The target is a cupin from Desulfovibrionaceae.

Target sequence: MIAKNVMDVAGVRIDKFPYKGEMHEVKGVTVRWLSKVGNDANGQPEYGLRHFTVEPGGLIPAHNHYYLQTLCIVSGQFECLSYDPDTNEPVDSKICGPGDWVYSESMEPHGMRNLSETEPGTFLCCICSVYGDQETI

Starting binder sequence: GPPMTADDLERLLREELGLDVQRINPSKRKVVFNVRGPDGSVSSITDEDFERVKELVRQFKEDNPDIEIYINYI

Every structure here is computed, and every statement about binding is inferred from those predictions rather than measured.

## Design 1

Q: Are Gln22Glu, Phe50Ile, Tyr70Phe and Tyr73Arg likely to make the binder stickier toward the target?

A: No, likely far less sticky, with no reliable placement. Originally, binder Gln22 hydrogen-bonds to target Asp40, which glutamate might repel. Binder Phe50 covers target Pro18 and Gly21 through Met23, Tyr70 meets target Tyr66 and Met107, and Tyr73 meets target Phe17 and Pro18. Any of the edits could be responsible.

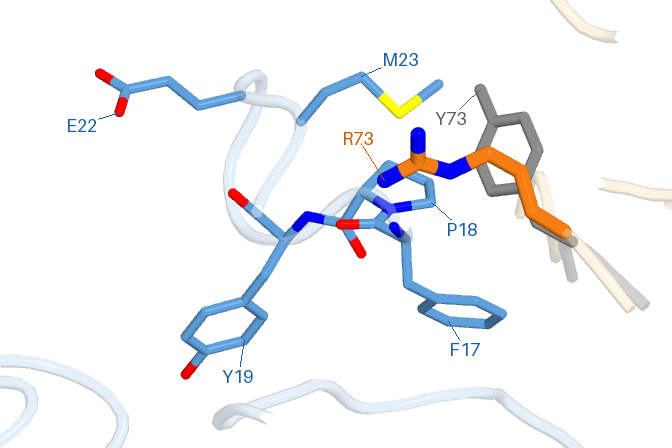
Tyr73Arg is overlaid on the earlier pose near target Phe17 and Pro18, with the old side chain gray, the new one orange and target residues blue. Dashes in these pictures mark polar contacts in a single prediction; the description keeps to bonds found in a majority of the models.

## Design 2

Q: Is predicted binding preserved with Gln22Phe, Lys30Asp, Arg36Leu and Tyr73Gln?

A: No, it's greatly reduced, and the pose is uncertain. Binder Lys30 starts with a hydrogen bond to target Tyr66 and a salt bridge to target Asp133. Aspartate would put like charges together, though the other edits may matter too.

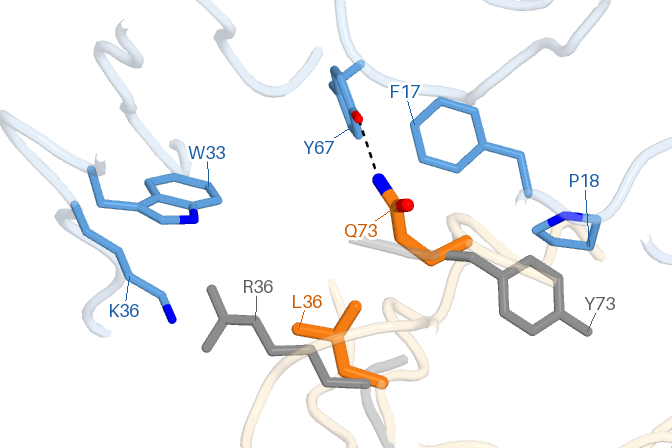
Tyr73Gln and Arg36Leu are shown with target Phe17, Pro18 and Lys36.

## Design 3

Q: Does Arg29Trp weaken or strengthen the modelled association with the target?

A: It weakens it sharply, leaving no dependable pose. Binder Arg29 sits in a loop against target Glu135. A flexible, positive side chain plausibly suits that acidic neighbor better than a bulky, neutral ring.

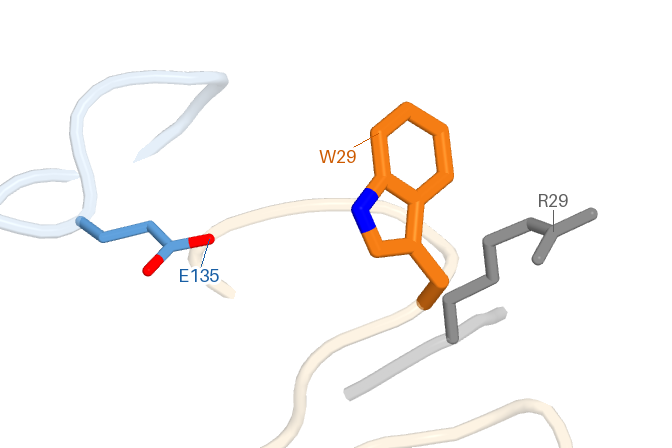
Arg29Trp is shown with target Glu135.

## Design 4

Q: Should we expect a stickier binder from Ile24Tyr, Asn25Leu, Val42Met and Tyr73Ala?

A: No, likely a far less sticky one, whose position is unresolved. Binder Asn25 had hydrogen bonds to the backbone of target Gly43 and Val130, while binder Val42 rested on target Ile14 and Phe17. Alanine also removes the binder's Tyr73 ring, so no single cause emerges.

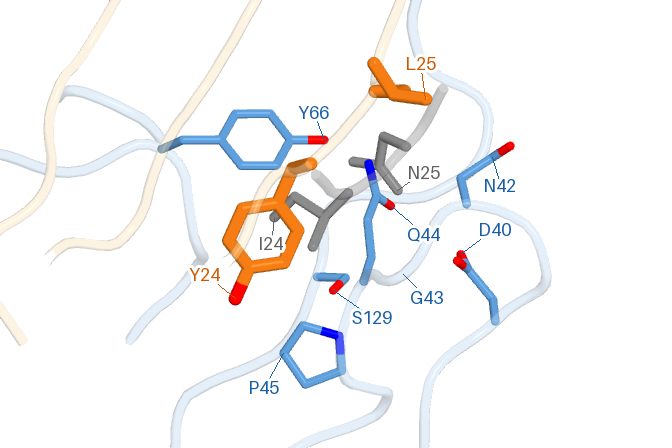
Asn25Leu and Ile24Tyr are shown with target Gly43, Pro45 and Ser129.

## Design 5

Q: Is predicted binding preserved in the Arg36Ser variant?

A: Preserved and improved. Binder Arg36, on the second strand, lies close to target Lys36, and small, neutral serine probably relieves the repulsion between them. It only grazes target Gln44. Binder Asn25 gains a hydrogen bond to target Tyr131's backbone and binder Ile74 reaches target Trp33, although binder Ile45 leaves target Met23. This becomes the best design so far, and the base for further edits.

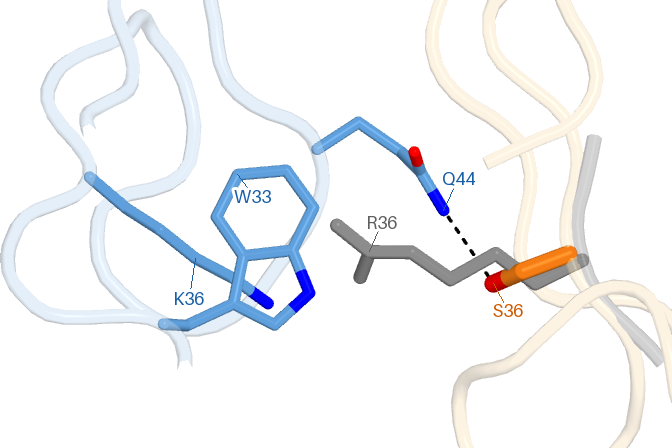
Arg36Ser is shown with target Trp33, Lys36 and Gln44.

## Design 6

Q: Do Ser43Ala, Ile45Met, Lys54Leu and Tyr70Lys weaken or strengthen the computed association?

A: They weaken it greatly, and the binder cannot be placed reliably. Binder Ser43 and Lys54 had hydrogen bonds to the backbone of target Asp15 and Gly21, respectively. Alanine and leucine side chains cannot make such bonds, one possible cause among several.

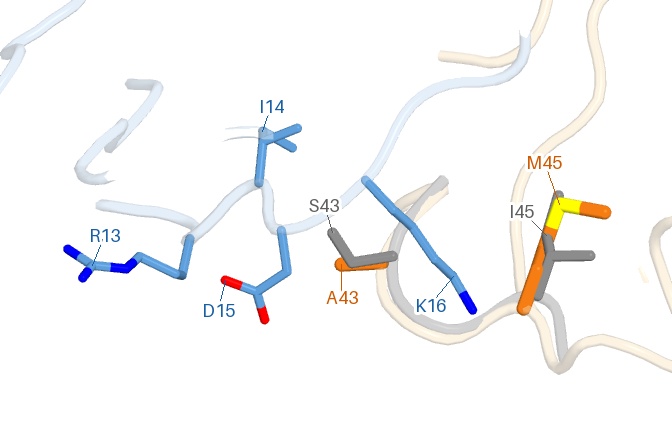
Ser43Ala and Ile45Met are overlaid on the earlier pose near target Asp15 and Lys16.

## Design 7

Q: Are Tyr70Glu and Tyr73Leu likely to make the binder stickier?

A: No, likely much less sticky, without a trustworthy pose. Both edits take rings from the binder's third strand, one facing target Tyr66 and Met107, the other target Phe17 and Pro18. These largely nonpolar patches may prefer broad aromatic partners, but the two effects cannot be separated.

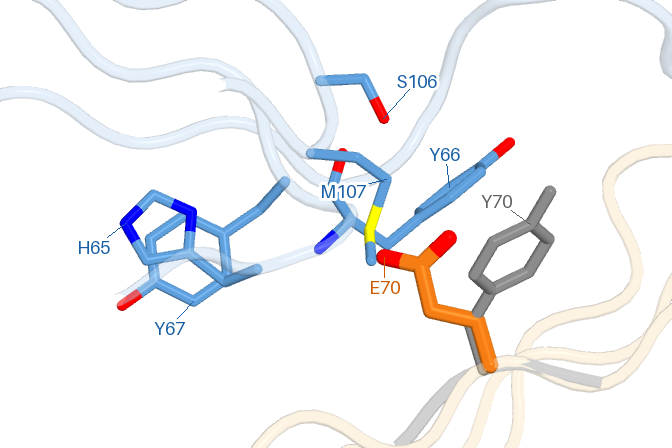
Tyr70Glu is overlaid on the earlier pose near target Tyr66 and Met107.

## Design 8

Q: Does modelled binding hold up with Val32Ser and Ile45Asp?

A: No, it's greatly reduced. Binder Ser32 still touches target Tyr66, as valine did, but binder Asp45 loses isoleucine's backbone hydrogen bond to target Lys16. The binder shifts, gaining contacts around target His65 to Tyr67 while losing its bond to target Asp15 and packing on target Gly21. Either polar replacement might unsettle the fit.

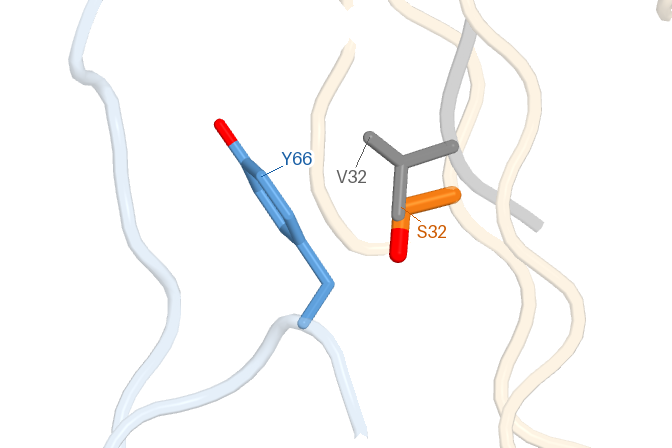
Val32Ser is shown with target Tyr66.

## Design 9

Q: Does Ile45Leu weaken or strengthen the predicted association?

A: It weakens it. This binder loop position keeps its backbone hydrogen bond to target Lys16, yet binder Asn25 loses its bond to target Tyr131. Isoleucine's branching may hold the loop in a better shape, though the contacts don't establish that.

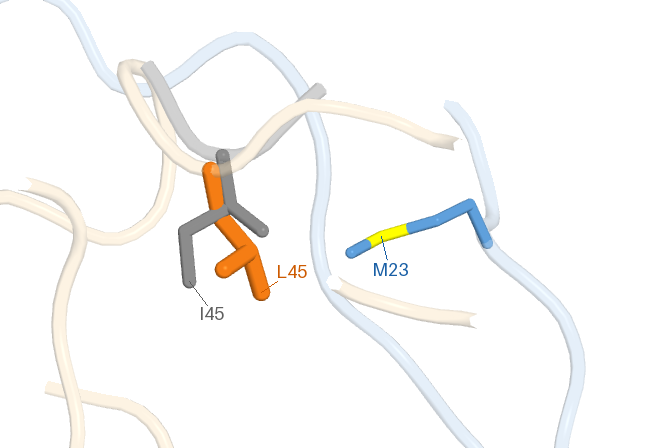
Ile45Leu is shown with target Met23.

## Design 10

Q: Is the binder likely to be stickier with Asp20Tyr, Thr46Trp, Tyr70Gln and Asn72Val?

A: No, likely far less sticky, with its placement in doubt. Binder Asp20 was hydrogen-bonded to target Gln44, and binder Asn72 to the backbone of target Tyr66 and Tyr67. Valine lacks asparagine's amide, and the binder's Tyr70 ring goes too, so several losses may combine.

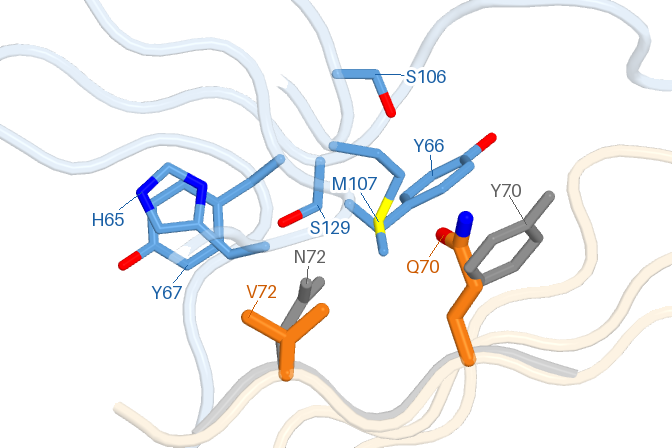
Asn72Val and Tyr70Gln are overlaid on the earlier pose near target Tyr66, Tyr67 and Met107.

## Design 11

Q: Is predicted binding preserved with Gln22Phe, Lys28Leu, Lys30Ile and Ser41Lys?

A: No, it falls steeply, and no convincing pose emerges. In the best design so far, binder Gln22, Lys28 and Lys30 lie against target Gln44, Glu135 and Tyr66, respectively. Removing two positive charges near the target's acidic tail may hurt, but no edit is isolated.

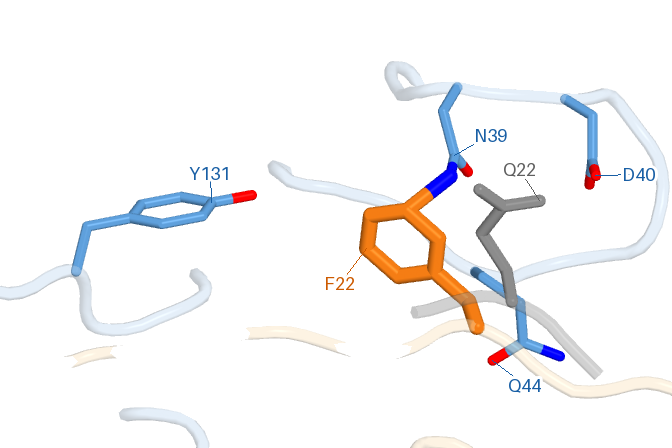
Gln22Phe is shown with target Asp40 and Gln44.

## Design 12

Q: Does Tyr73Ile weaken or strengthen the modelled association?

A: It weakens it greatly. Binder Tyr73 spans target Phe17 and Pro18, whereas isoleucine reaches only Pro18. Binder Lys30 also leaves target Tyr66. This lone edit suggests that hydrophobicity is not enough here and that the ring's reach matters, consistent with the earlier replacements at this position.

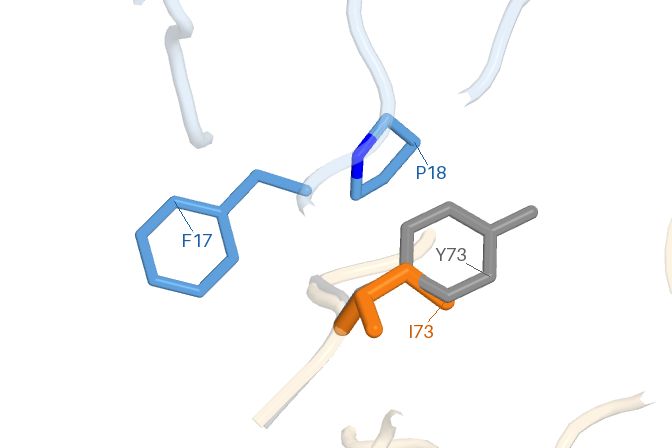
Tyr73Ile is shown with target Phe17 and Pro18.

## Design 13

Q: Are Lys28Tyr, Lys30Leu, Val32Ile and Tyr73Asp likely to add stickiness?

A: No, the binder is likely far less sticky, and its pose is unsettled. Binder Lys30 and Val32 both leaned on target Tyr66. Aspartate offers a short, charged group to the nonpolar target Phe17 and Pro18, a plausible mismatch, although the other edits may contribute.

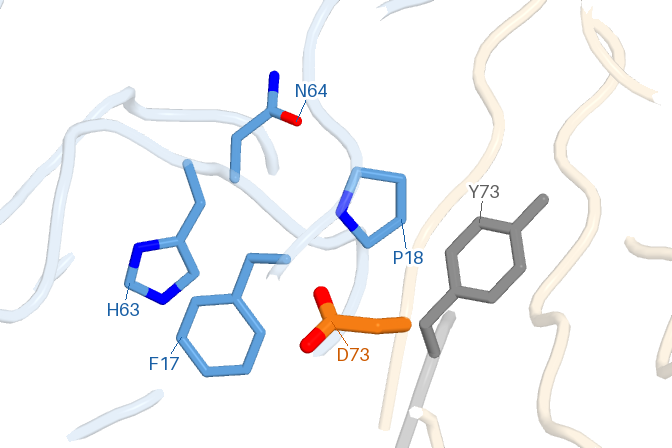
Tyr73Asp is shown with target Phe17 and Pro18.

## Design 14

Q: Is computed binding preserved with Ser27Asp, Lys28Ser, Lys30Gly and Ser36Arg?

A: No, it's much reduced. The binder shifts, and its positions 27, 28 and 30 lose their contacts with target Asp133, Glu135 and Tyr66, respectively. The binder loop's more negative charge may suit those acidic residues poorly. The restored binder Arg36, now brushing target Trp33, also undoes an earlier helpful edit.

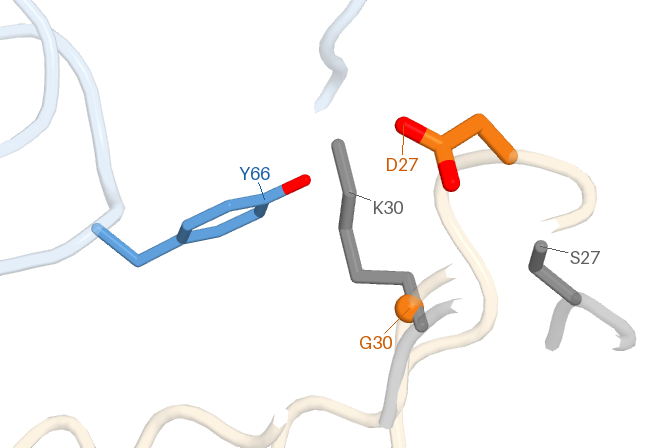
Ser27Asp and Lys30Gly are shown near target Tyr66, with the old binder overlaid on the new pose.

## Design 15

Q: Does Lys54His weaken or strengthen the predicted association?

A: It weakens it sharply. From the binder's second helix, histidine still rests on target Gly21 but loses lysine's hydrogen bond to that backbone, perhaps because it is shorter and stiffer. Binder Asn25 also loses its bond to target Tyr131. A new salt bridge from binder Asp47 to target Lys16 apparently cannot compensate.

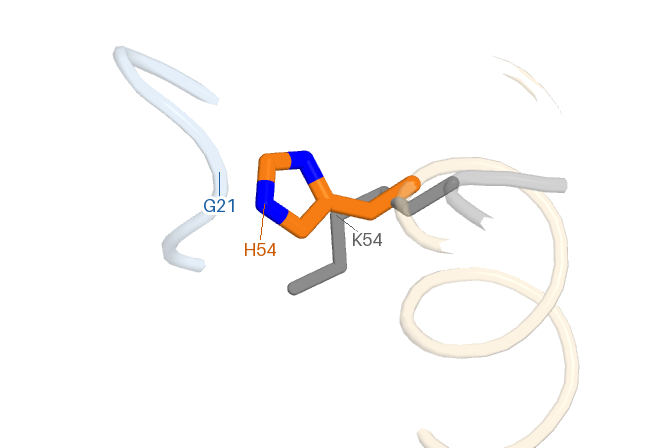
Lys54His is shown with target Gly21.

## Design 16

Q: Are Arg23Phe, Ile24Ser, Asn25Arg and Ser41Asn likely to make the binder stickier?

A: Yes, likely stickier. Binder Asn41 packs against target Val12 and hydrogen-bonds to target Arg13's backbone, where serine made only glancing contact. Binder Phe23 and Ser24 lightly touch target Asn42 and Gly43. Binder Arg25 has no lasting contact, giving up asparagine's bonds to target Ser129 and Tyr131, so those bonds appear dispensable.

Elsewhere, binder Pro26 gains target Tyr66, Val42 gains target Pro18, and Ser43 bonds to target Lys16's backbone. No edit can take sole credit, and all four carry forward in the best design so far.

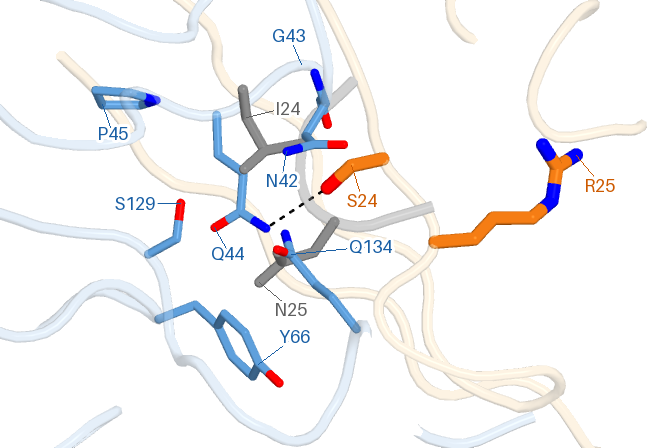
Ile24Ser and Asn25Arg are shown with target Asn42, Gly43, Gln44 and Ser129.

## Design 17

Q: Is predicted binding preserved with Val53Leu and Ile74Tyr?

A: Preserved and improved, so both edits are kept. At the binder's end, Tyr74 contacts target Trp33 and Tyr67, where isoleucine reached only Trp33. The larger ring plausibly suits this aromatic patch. Binder Leu53, like valine, stays off the target but could help indirectly. Binder Gln22 also gains packing on target Asn42, and binder Asn34 a hydrogen bond to target Gln44.

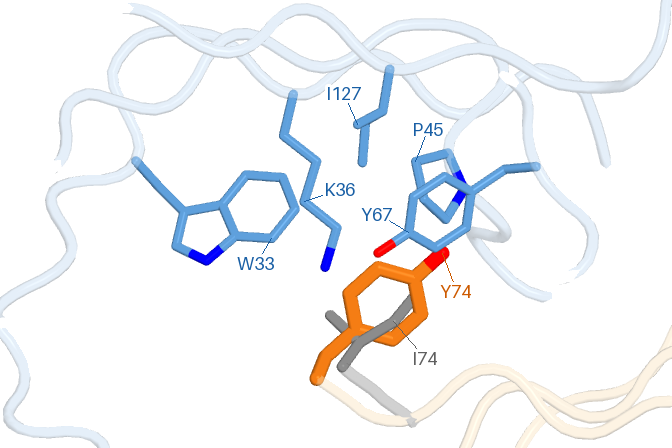
Ile74Tyr is shown with target Trp33 and Tyr67.

## What this target wants

Design 17 is the best overall, with a confidently modelled interface and far better predicted binding than the start. It carries Arg23Phe, Ile24Ser, Asn25Arg, Arg36Ser, Ser41Asn, Val53Leu and Ile74Tyr.

Final binder sequence: GPPMTADDLERLLREELGLDVQFSRPSKRKVVFNVSGPDGNVSSITDEDFERLKELVRQFKEDNPDIEIYINYY

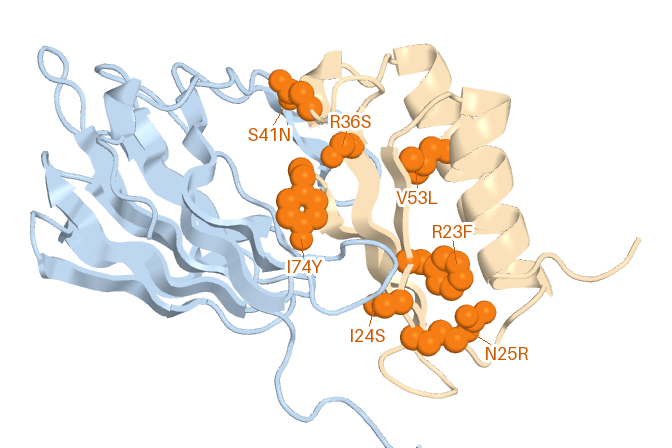
The final complex shows the target in pale blue, the binder in pale orange and side chains that differ from the start as orange spheres.

The predictions favor aromatic binder residues on the target's nonpolar patches: Tyr73 on target Phe17 and Pro18, Phe50 on target Pro18 and Met23, Tyr70 on target Tyr66 and Met107, and Tyr74 on target Trp33 and Tyr67. Only Tyr73 is tested alone.

They also favor hydrogen bonds to the target's backbone. Binder Asn41, Ser43 and Ile45 follow target Arg13 to Lys16, with nonpolar Val42 packed alongside. The binder's long Lys54 reaches target Gly21, and its polar Asn72 bonds to target Tyr66. Binder Ser24 and Asn34 supply polar partners for target Gln44.

The predictions argue against positive charge at binder position 36, beside target Lys36, and against tryptophan in place of binder Arg29. Even the modest binder edits Ile45Leu, Lys54His and Tyr73Ile lower predicted binding, so matching shape and reach appears to matter along with chemical class.